Mutational analysis of a minibinder against a tail completion protein

The binder covered a surface of the tail completion protein made of strands and loops, where aromatic rings and prolines lay near positively charged side chains. The starting design, a three-helix minibinder of 67 residues, met it mainly through helices 2 and 3.

Target sequence: MTALSPPSFTTGLWAQQDAAQMVRDLLRKNADDPKMIVAHMPDKWHRGKPAVIVVESDGVSRTSRGFTKEIVRIRVQAKDGPAARKLITLVDAFLTTPSPQRFNIAIRPATGIIAGPDSRIGGWYASATYTVVSNRKVI

Starting binder sequence: MEELKEKLMKKIEELKKEADEEDDDDNEDVKEMLEWMKASLKSSKNEEDVKRMYSSFKIFKKAYYNQ

Co-folded model of the target and the binder:
Amino acid sequence: MTALSPPSFTTGLWAQQDAAQMVRDLLRKNADDPKMIVAHMPDKWHRGKPAVIVVESDGVSRTSRGFTKEIVRIRVQAKDGPAARKLITLVDAFLTTPSPQRFNIAIRPATGIIAGPDSRIGGWYASATYTVVSNRKVI
Amino acid sequence: MEELKEKLMKKIEELKKEADEEDDDDNEDVKEMLEWMKASLKSSKNEEDVKRMYSSFKIFKKAYYNQ
């Protein structure tokens, strides 16, 4: 059986890491309810549903042979303003505080927290973006 | 543990000095990461964390010389 496989590569190749996935993994590892951290806004969310934390990439802003700087967007959707603000504030504090869990992933604010009511789907959103710098990994 | 932590701190500072001496815009991200690493190391409380950070730093250093 021949499956489609990537071209044969030698060891020593340096691959970009997926910053949005790394941030999702960090948040999930430290959340009481990891399922609230998602890659895309859930279909048919409304203010009666549990809050979500959406983590997406806004793209790679700079890369070199050894390092990648990527813009990661965090969006919280919650039933009301205080709930959205509380969640985004906790996420921001967690991501921007240096610690051994984030040793090789430097995360800095890119935009400040923006929040407001969501007239389209109800509830409140809170959003912020971060620069995530990481080294490429071998393999 | 304190000996390993101090050793790693010195290695991070040595690489930062090397990056500062190069006149290369690419090194600004590297220097940001190195300061982040120093702060992360200072917050560590156990040898297992320090060993993990030491291993991660070795990989980071290789990436620095690859660019």

All structures and changes in binding were computed, not measured. Each candidate was made from the reference, the best design up to that point, and compared with it.

Carrying D26E+I59N+F60H+K62Y, the modelled complex appeared less stable than the starting reference. Binder Asp26 had formed a salt bridge with target Arg62, while Phe60 had rested on target Phe67 and Lys62 on target Trp14. The more polar histidine may have weakened the aromatic packing, but the new pose was uncertain.

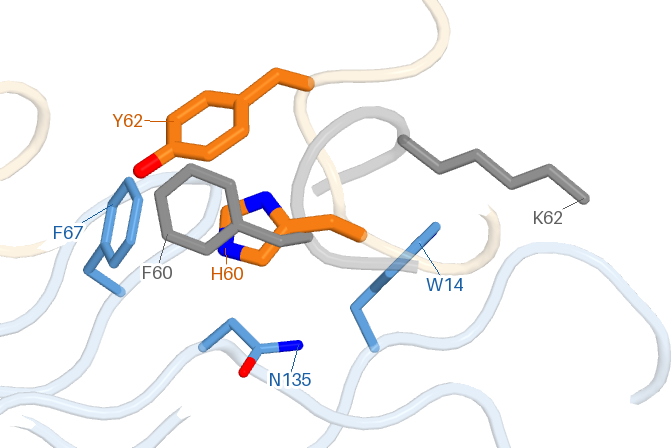
F60H and K62Y, with old side chains in gray, new ones in orange, and target Trp14, Phe67 and Asn135 in blue. Only one of the repeated predictions is pictured each time, with dashes for its possible hydrogen bonds; the text counts only contacts that most of the models share.

Where E32L+S40I+S44N+M53W was made, predicted affinity fell sharply. No reliable pose emerged. Leucine could not have kept the salt bridge from binder Glu32 to target Arg108, and isoleucine lacked the hydroxyl of binder Ser40, which had hydrogen-bonded to the backbone of target Ser99.

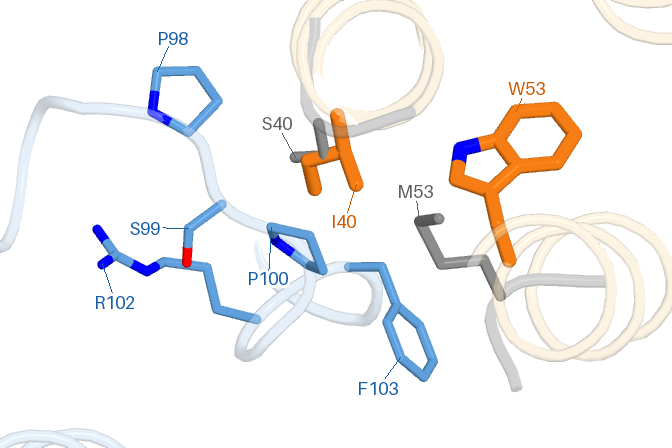
S40I and M53W beside target Pro98, Ser99, Pro100 and Phe103.

Once D25E+M53P was introduced, the design became a much weaker predicted binder and could not be placed with confidence. Binder Met53 had lain against target Pro100 and Phe103. Proline, lacking a backbone amide hydrogen, may have disturbed helix 3 as well as that packing.

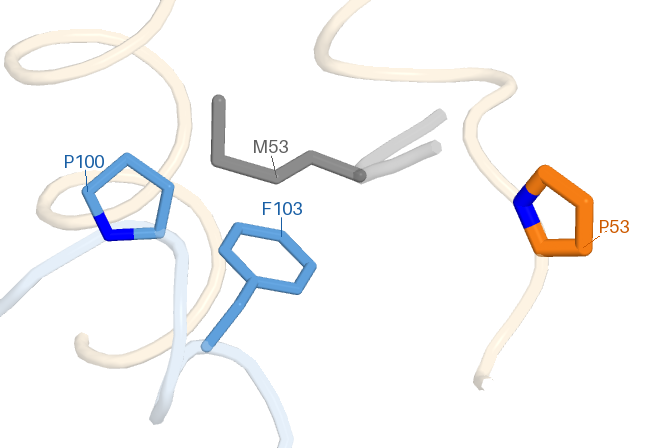
M53P, overlaid on the reference pose, with target Pro100 and Phe103.

E32A+M33L, applied to the reference, yielded a looser predicted binder whose contacts were uncertain. Binder Met33 had sat against target Phe67, Asn104, Val133 and Ser134. Alanine removed the neighbouring charge that had paired with target Arg108, a plausible cost.

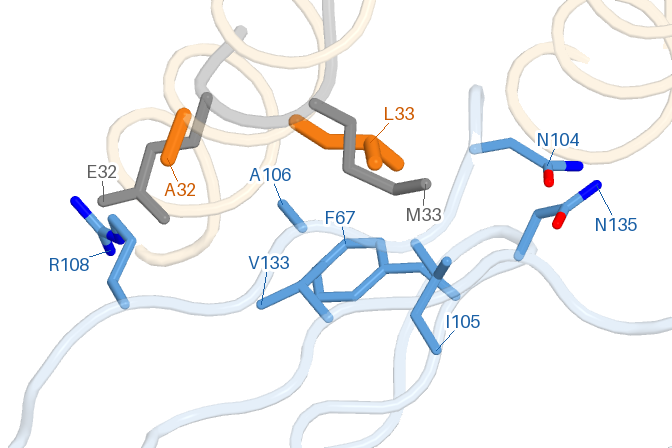
M33L and E32A near target Phe67, Asn104, Arg108 and Val133.

With W36E+D49E, the modelled complex appeared more stable, and this candidate became the reference. In helix 2, binder Trp36 had made broad contact, including hydrogen bonds to the backbone of target Arg102 and Ile105. Glu36 instead formed salt bridges with target Arg102 and Arg108, suggesting that charge suited this site better than bulk. Binder Glu49 retained the contact with target Pro100; neither mutation was tested alone.

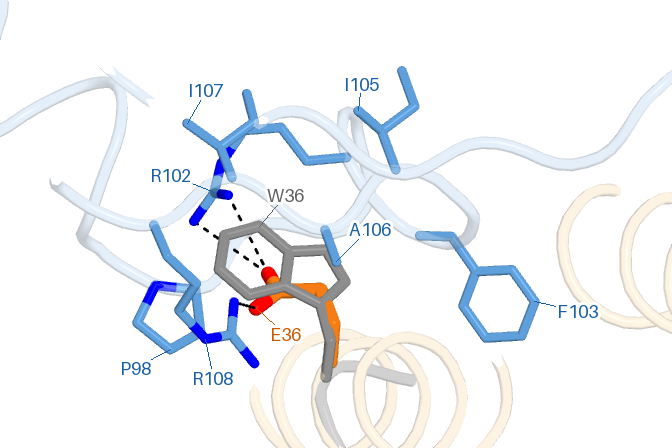
W36E with target Arg102, Ala106 and Arg108.

Where M33L+E36Q+A39E was made, computed affinity slipped. Binder Leu33 added contacts with target Ile105 and Ala106, and Glu39 stayed against target Pro98. Neutral Gln36, however, lost the salt bridges to the target arginines, which probably outweighed the added packing.

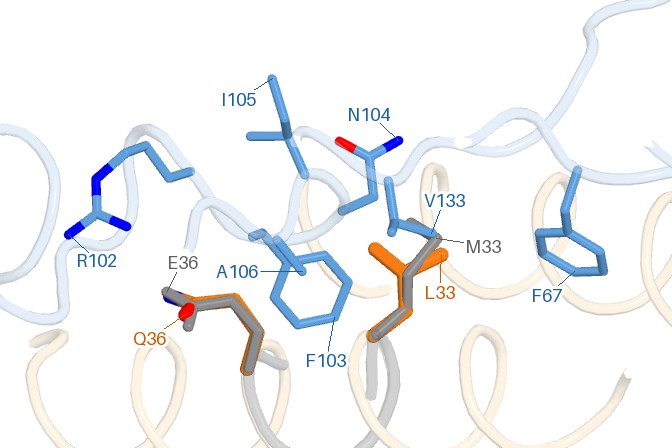
M33L and E36Q beside target Phe67, Arg102, Ile105 and Ala106.

Once S43R+M53I was introduced, predicted binding became far weaker, with no dependable pose. Binder Ser43 had only grazed the target loop from Pro98 to Pro100. Arginine may have crowded it, or branched isoleucine may have lacked methionine's reach toward target Phe103.

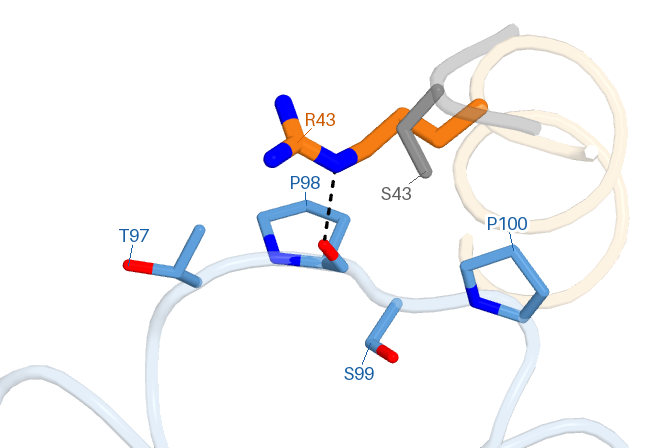
S43R beside target Pro98, Ser99 and Pro100.

Applying M53Y+N66M yielded a looser predicted binder. Binder Tyr53 kept contact with target Phe103 and hydrogen-bonded to the backbone of target Pro100. At the end of helix 3, Met66 lost asparagine's hydrogen bonds to target Trp14 and the Arg65 backbone, a possible reason for the decline.

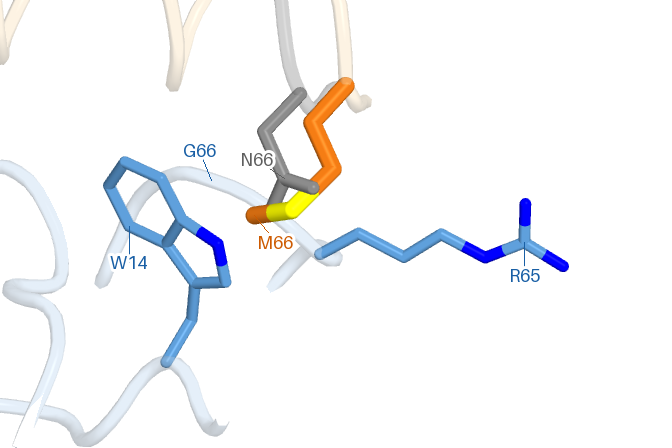
N66M with target Trp14, Arg65 and Gly66.

Carrying M33N+K62Y, the modelled complex appeared far less stable than the reference. Binder Asn33 hydrogen-bonded to the backbone of target Val133 but no longer reached target Phe67, Asn104 or Ser134. Binder Tyr62 remained on target Trp14. The lost nonpolar packing at position 33 seemed the likelier cause, although contacts elsewhere also lapsed.

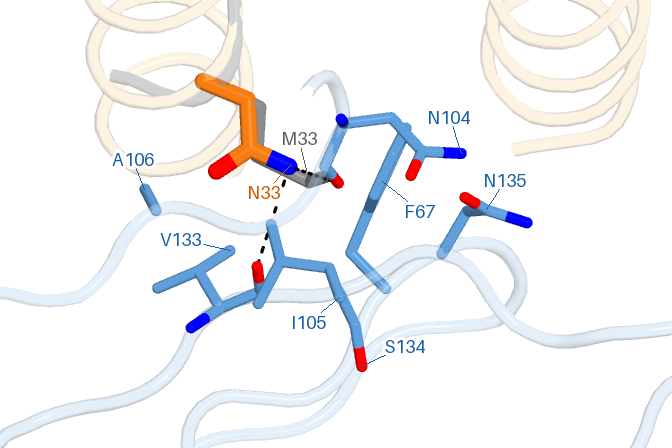
M33N among target Phe67, Asn104, Ala106 and Val133.

Where D29Y+V30M+E49D+N66G was made, predicted affinity declined. Binder Tyr29 spread over more of the target but gave up salt bridges with its Arg62 and Lys69, while binder positions 30 and 49 kept their partners. Gly66 let go of target Trp14 and Arg65. The new contacts apparently did not make up for these losses.

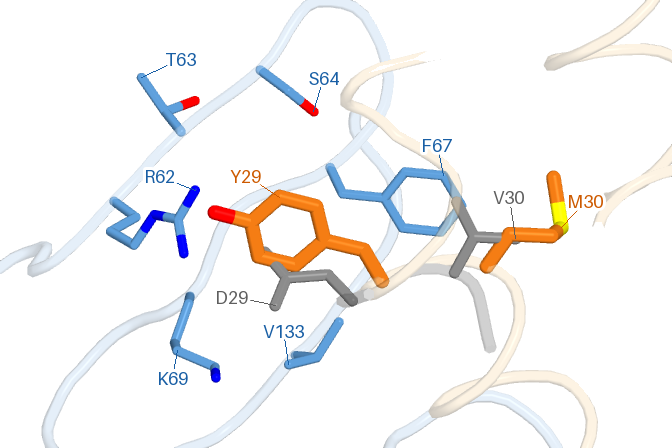
D29Y and V30M with target Arg62, Phe67 and Lys69.

Once D25W+S44W+S56L+A63Y was introduced, the design became a much weaker predicted binder with an unresolved pose. Binder Ser44, Ser56 and Ala63 had fitted against target Pro100, Phe103 and Gly66, respectively, so larger side chains may have lacked room.

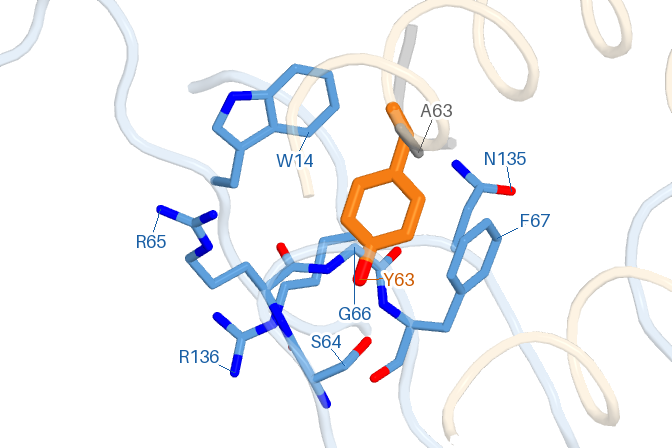
A63Y, overlaid on the reference pose, with target Trp14, Gly66 and Phe67.

F57I+N66Q+Q67D, applied to the reference, yielded a far looser predicted binder. Binder Phe57 had touched target Phe103, Asn66 had hydrogen-bonded to target Trp14 and Arg65, and the terminal Gln67 had met target Phe67. Without a trustworthy pose, the loss could not be traced to any one site.

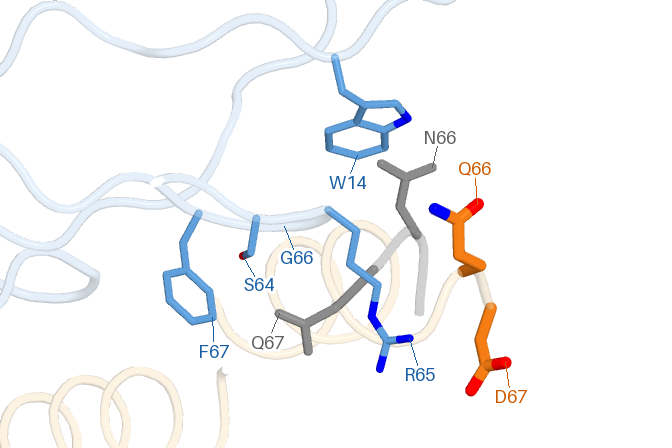
N66Q and Q67D near target Trp14, Arg65 and Phe67.

With E32Y+M53V, the modelled complex appeared much less stable. Binder Tyr32 lay against target Ala106 and Arg108 but forfeited salt bridges with Lys69 and Arg108. The shorter Val53 lost contact with target Phe103, as did binder Leu8 and Ile12, so both charge pairing and packing probably suffered.

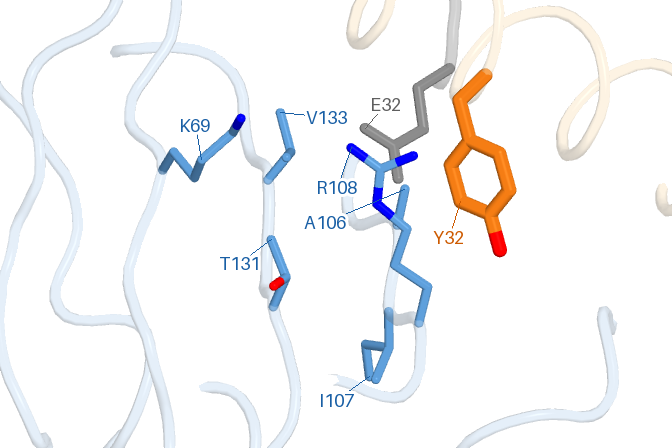
E32Y with target Lys69, Ala106 and Arg108.

Where M33L+S43A+E48K+I59E was made, predicted affinity climbed, and this candidate became the reference. Binder Leu33 again added target Ile105 and Ala106 to its contacts, Ala43 settled on target Pro100, and Lys48 made no lasting contact. In helix 3, Glu59 replaced a marginal contact with a salt bridge to target Lys137. M33L had also appeared in unsuccessful candidates, so its own contribution remained unclear.

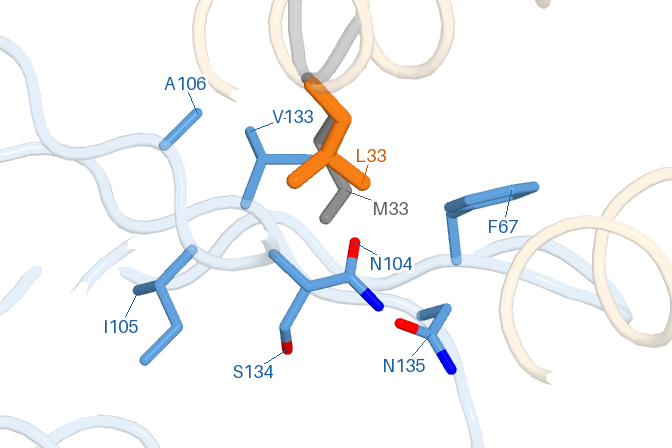
M33L among target Phe67, Ile105, Ala106 and Val133.

Once D29W+S40Q+A43M+M53V was introduced, predicted binding became far weaker. Binder Trp29 lost the salt bridges to target Arg62 and Lys69. Although Met43 touched more of the target's proline-containing loop, binder positions 12, 37, 40 and 53 all parted from target Phe103, which probably compounded the loss.

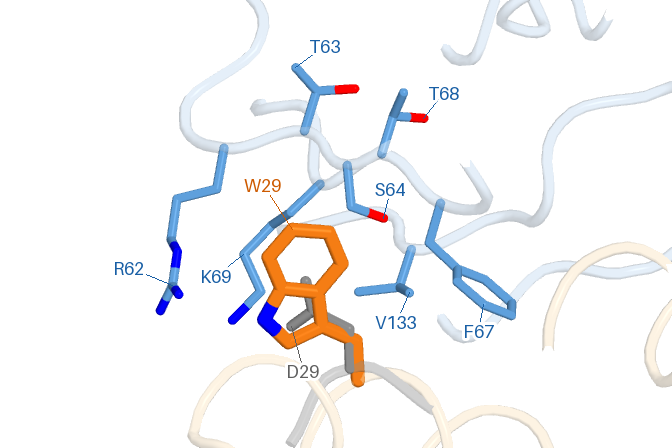
D29W beside target Arg62, Phe67, Lys69 and Val133.

Applying L33F+L41F+F60Y yielded a much looser predicted binder that could not be reliably positioned. Binder Leu33 and Phe60 had shared target Phe67, and Leu41 had only brushed target Phe103. The added bulk may have overfilled these sites.

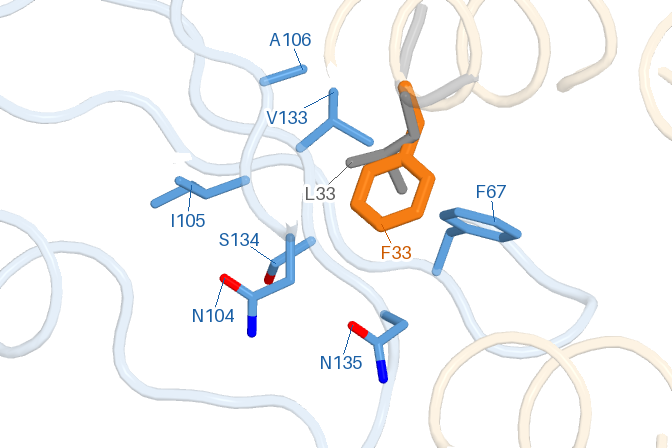
L33F among target Phe67, Asn104 and Val133.

Carrying M37Q+S44A+N46S, the modelled complex appeared more stable, and the mutations were kept. In helix 2, binder Gln37 preserved methionine's packing against target Phe103 and formed a hydrogen bond with target Asn104. Binder loop residues Ala44 and Ser46 made little or no contact, so the new amide was a plausible but unisolated source of the gain.

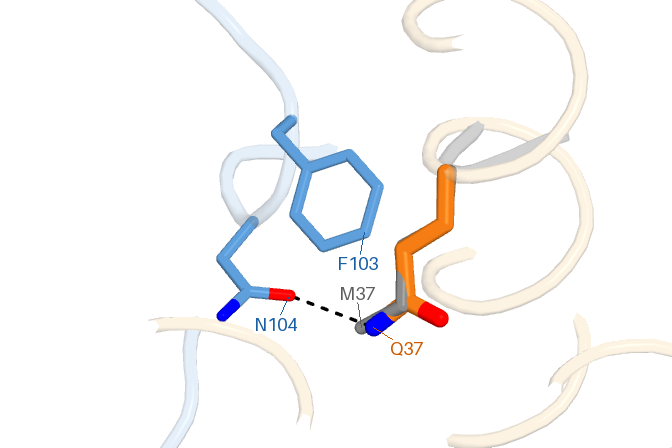
M37Q with target Phe103 and Asn104.

This last candidate was the best overall and was predicted to bind far better than the starting design, through a confidently modelled interface. It carried M33L+W36E+M37Q+S43A+S44A+N46S+E48K+D49E+I59E.

Final binder sequence: MEELKEKLMKKIEELKKEADEEDDDDNEDVKELLEEQKASLKAAKSEKEVKRMYSSFKEFKKAYYNQ

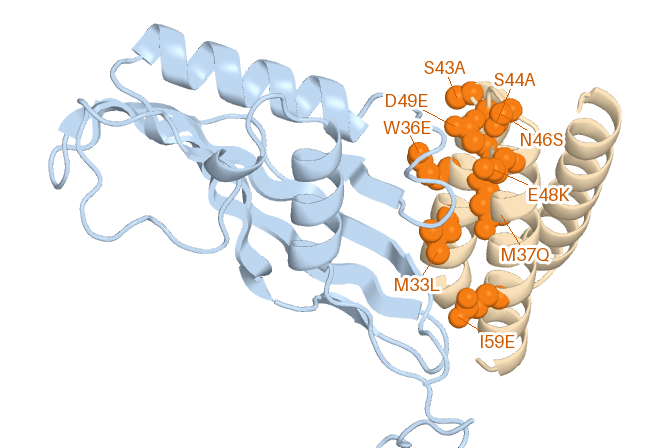
The final complex, with the target in pale blue, the binder in pale orange and side chains that differ from the start as orange spheres.

Overall, the predictions favored nonpolar packing around target Phe67 and Phe103, bordered by acidic binder residues, although no mutation was tested singly. Binder Asp29 paired with target Arg62 and Lys69, Glu32 with Lys69, Glu36 with Arg102 and Arg108, and Glu59 with Lys137. Target Phe67 was served by leucine or methionine at binder position 33, together with Val30, Phe60 and Tyr64. Target Phe103 was covered by binder Met53 and Phe57, supported by Leu8 and Ile12. Amides at binder positions 37 and 66 supplied hydrogen bonds, and small residues fitted at 40, 43, 56 and 63.

The predictions disfavored combinations that removed the negative charge at binder position 29, 32 or 36, put asparagine or phenylalanine at 33, replaced Met53 or Asn66, or placed bulky side chains at the small, closely fitted positions.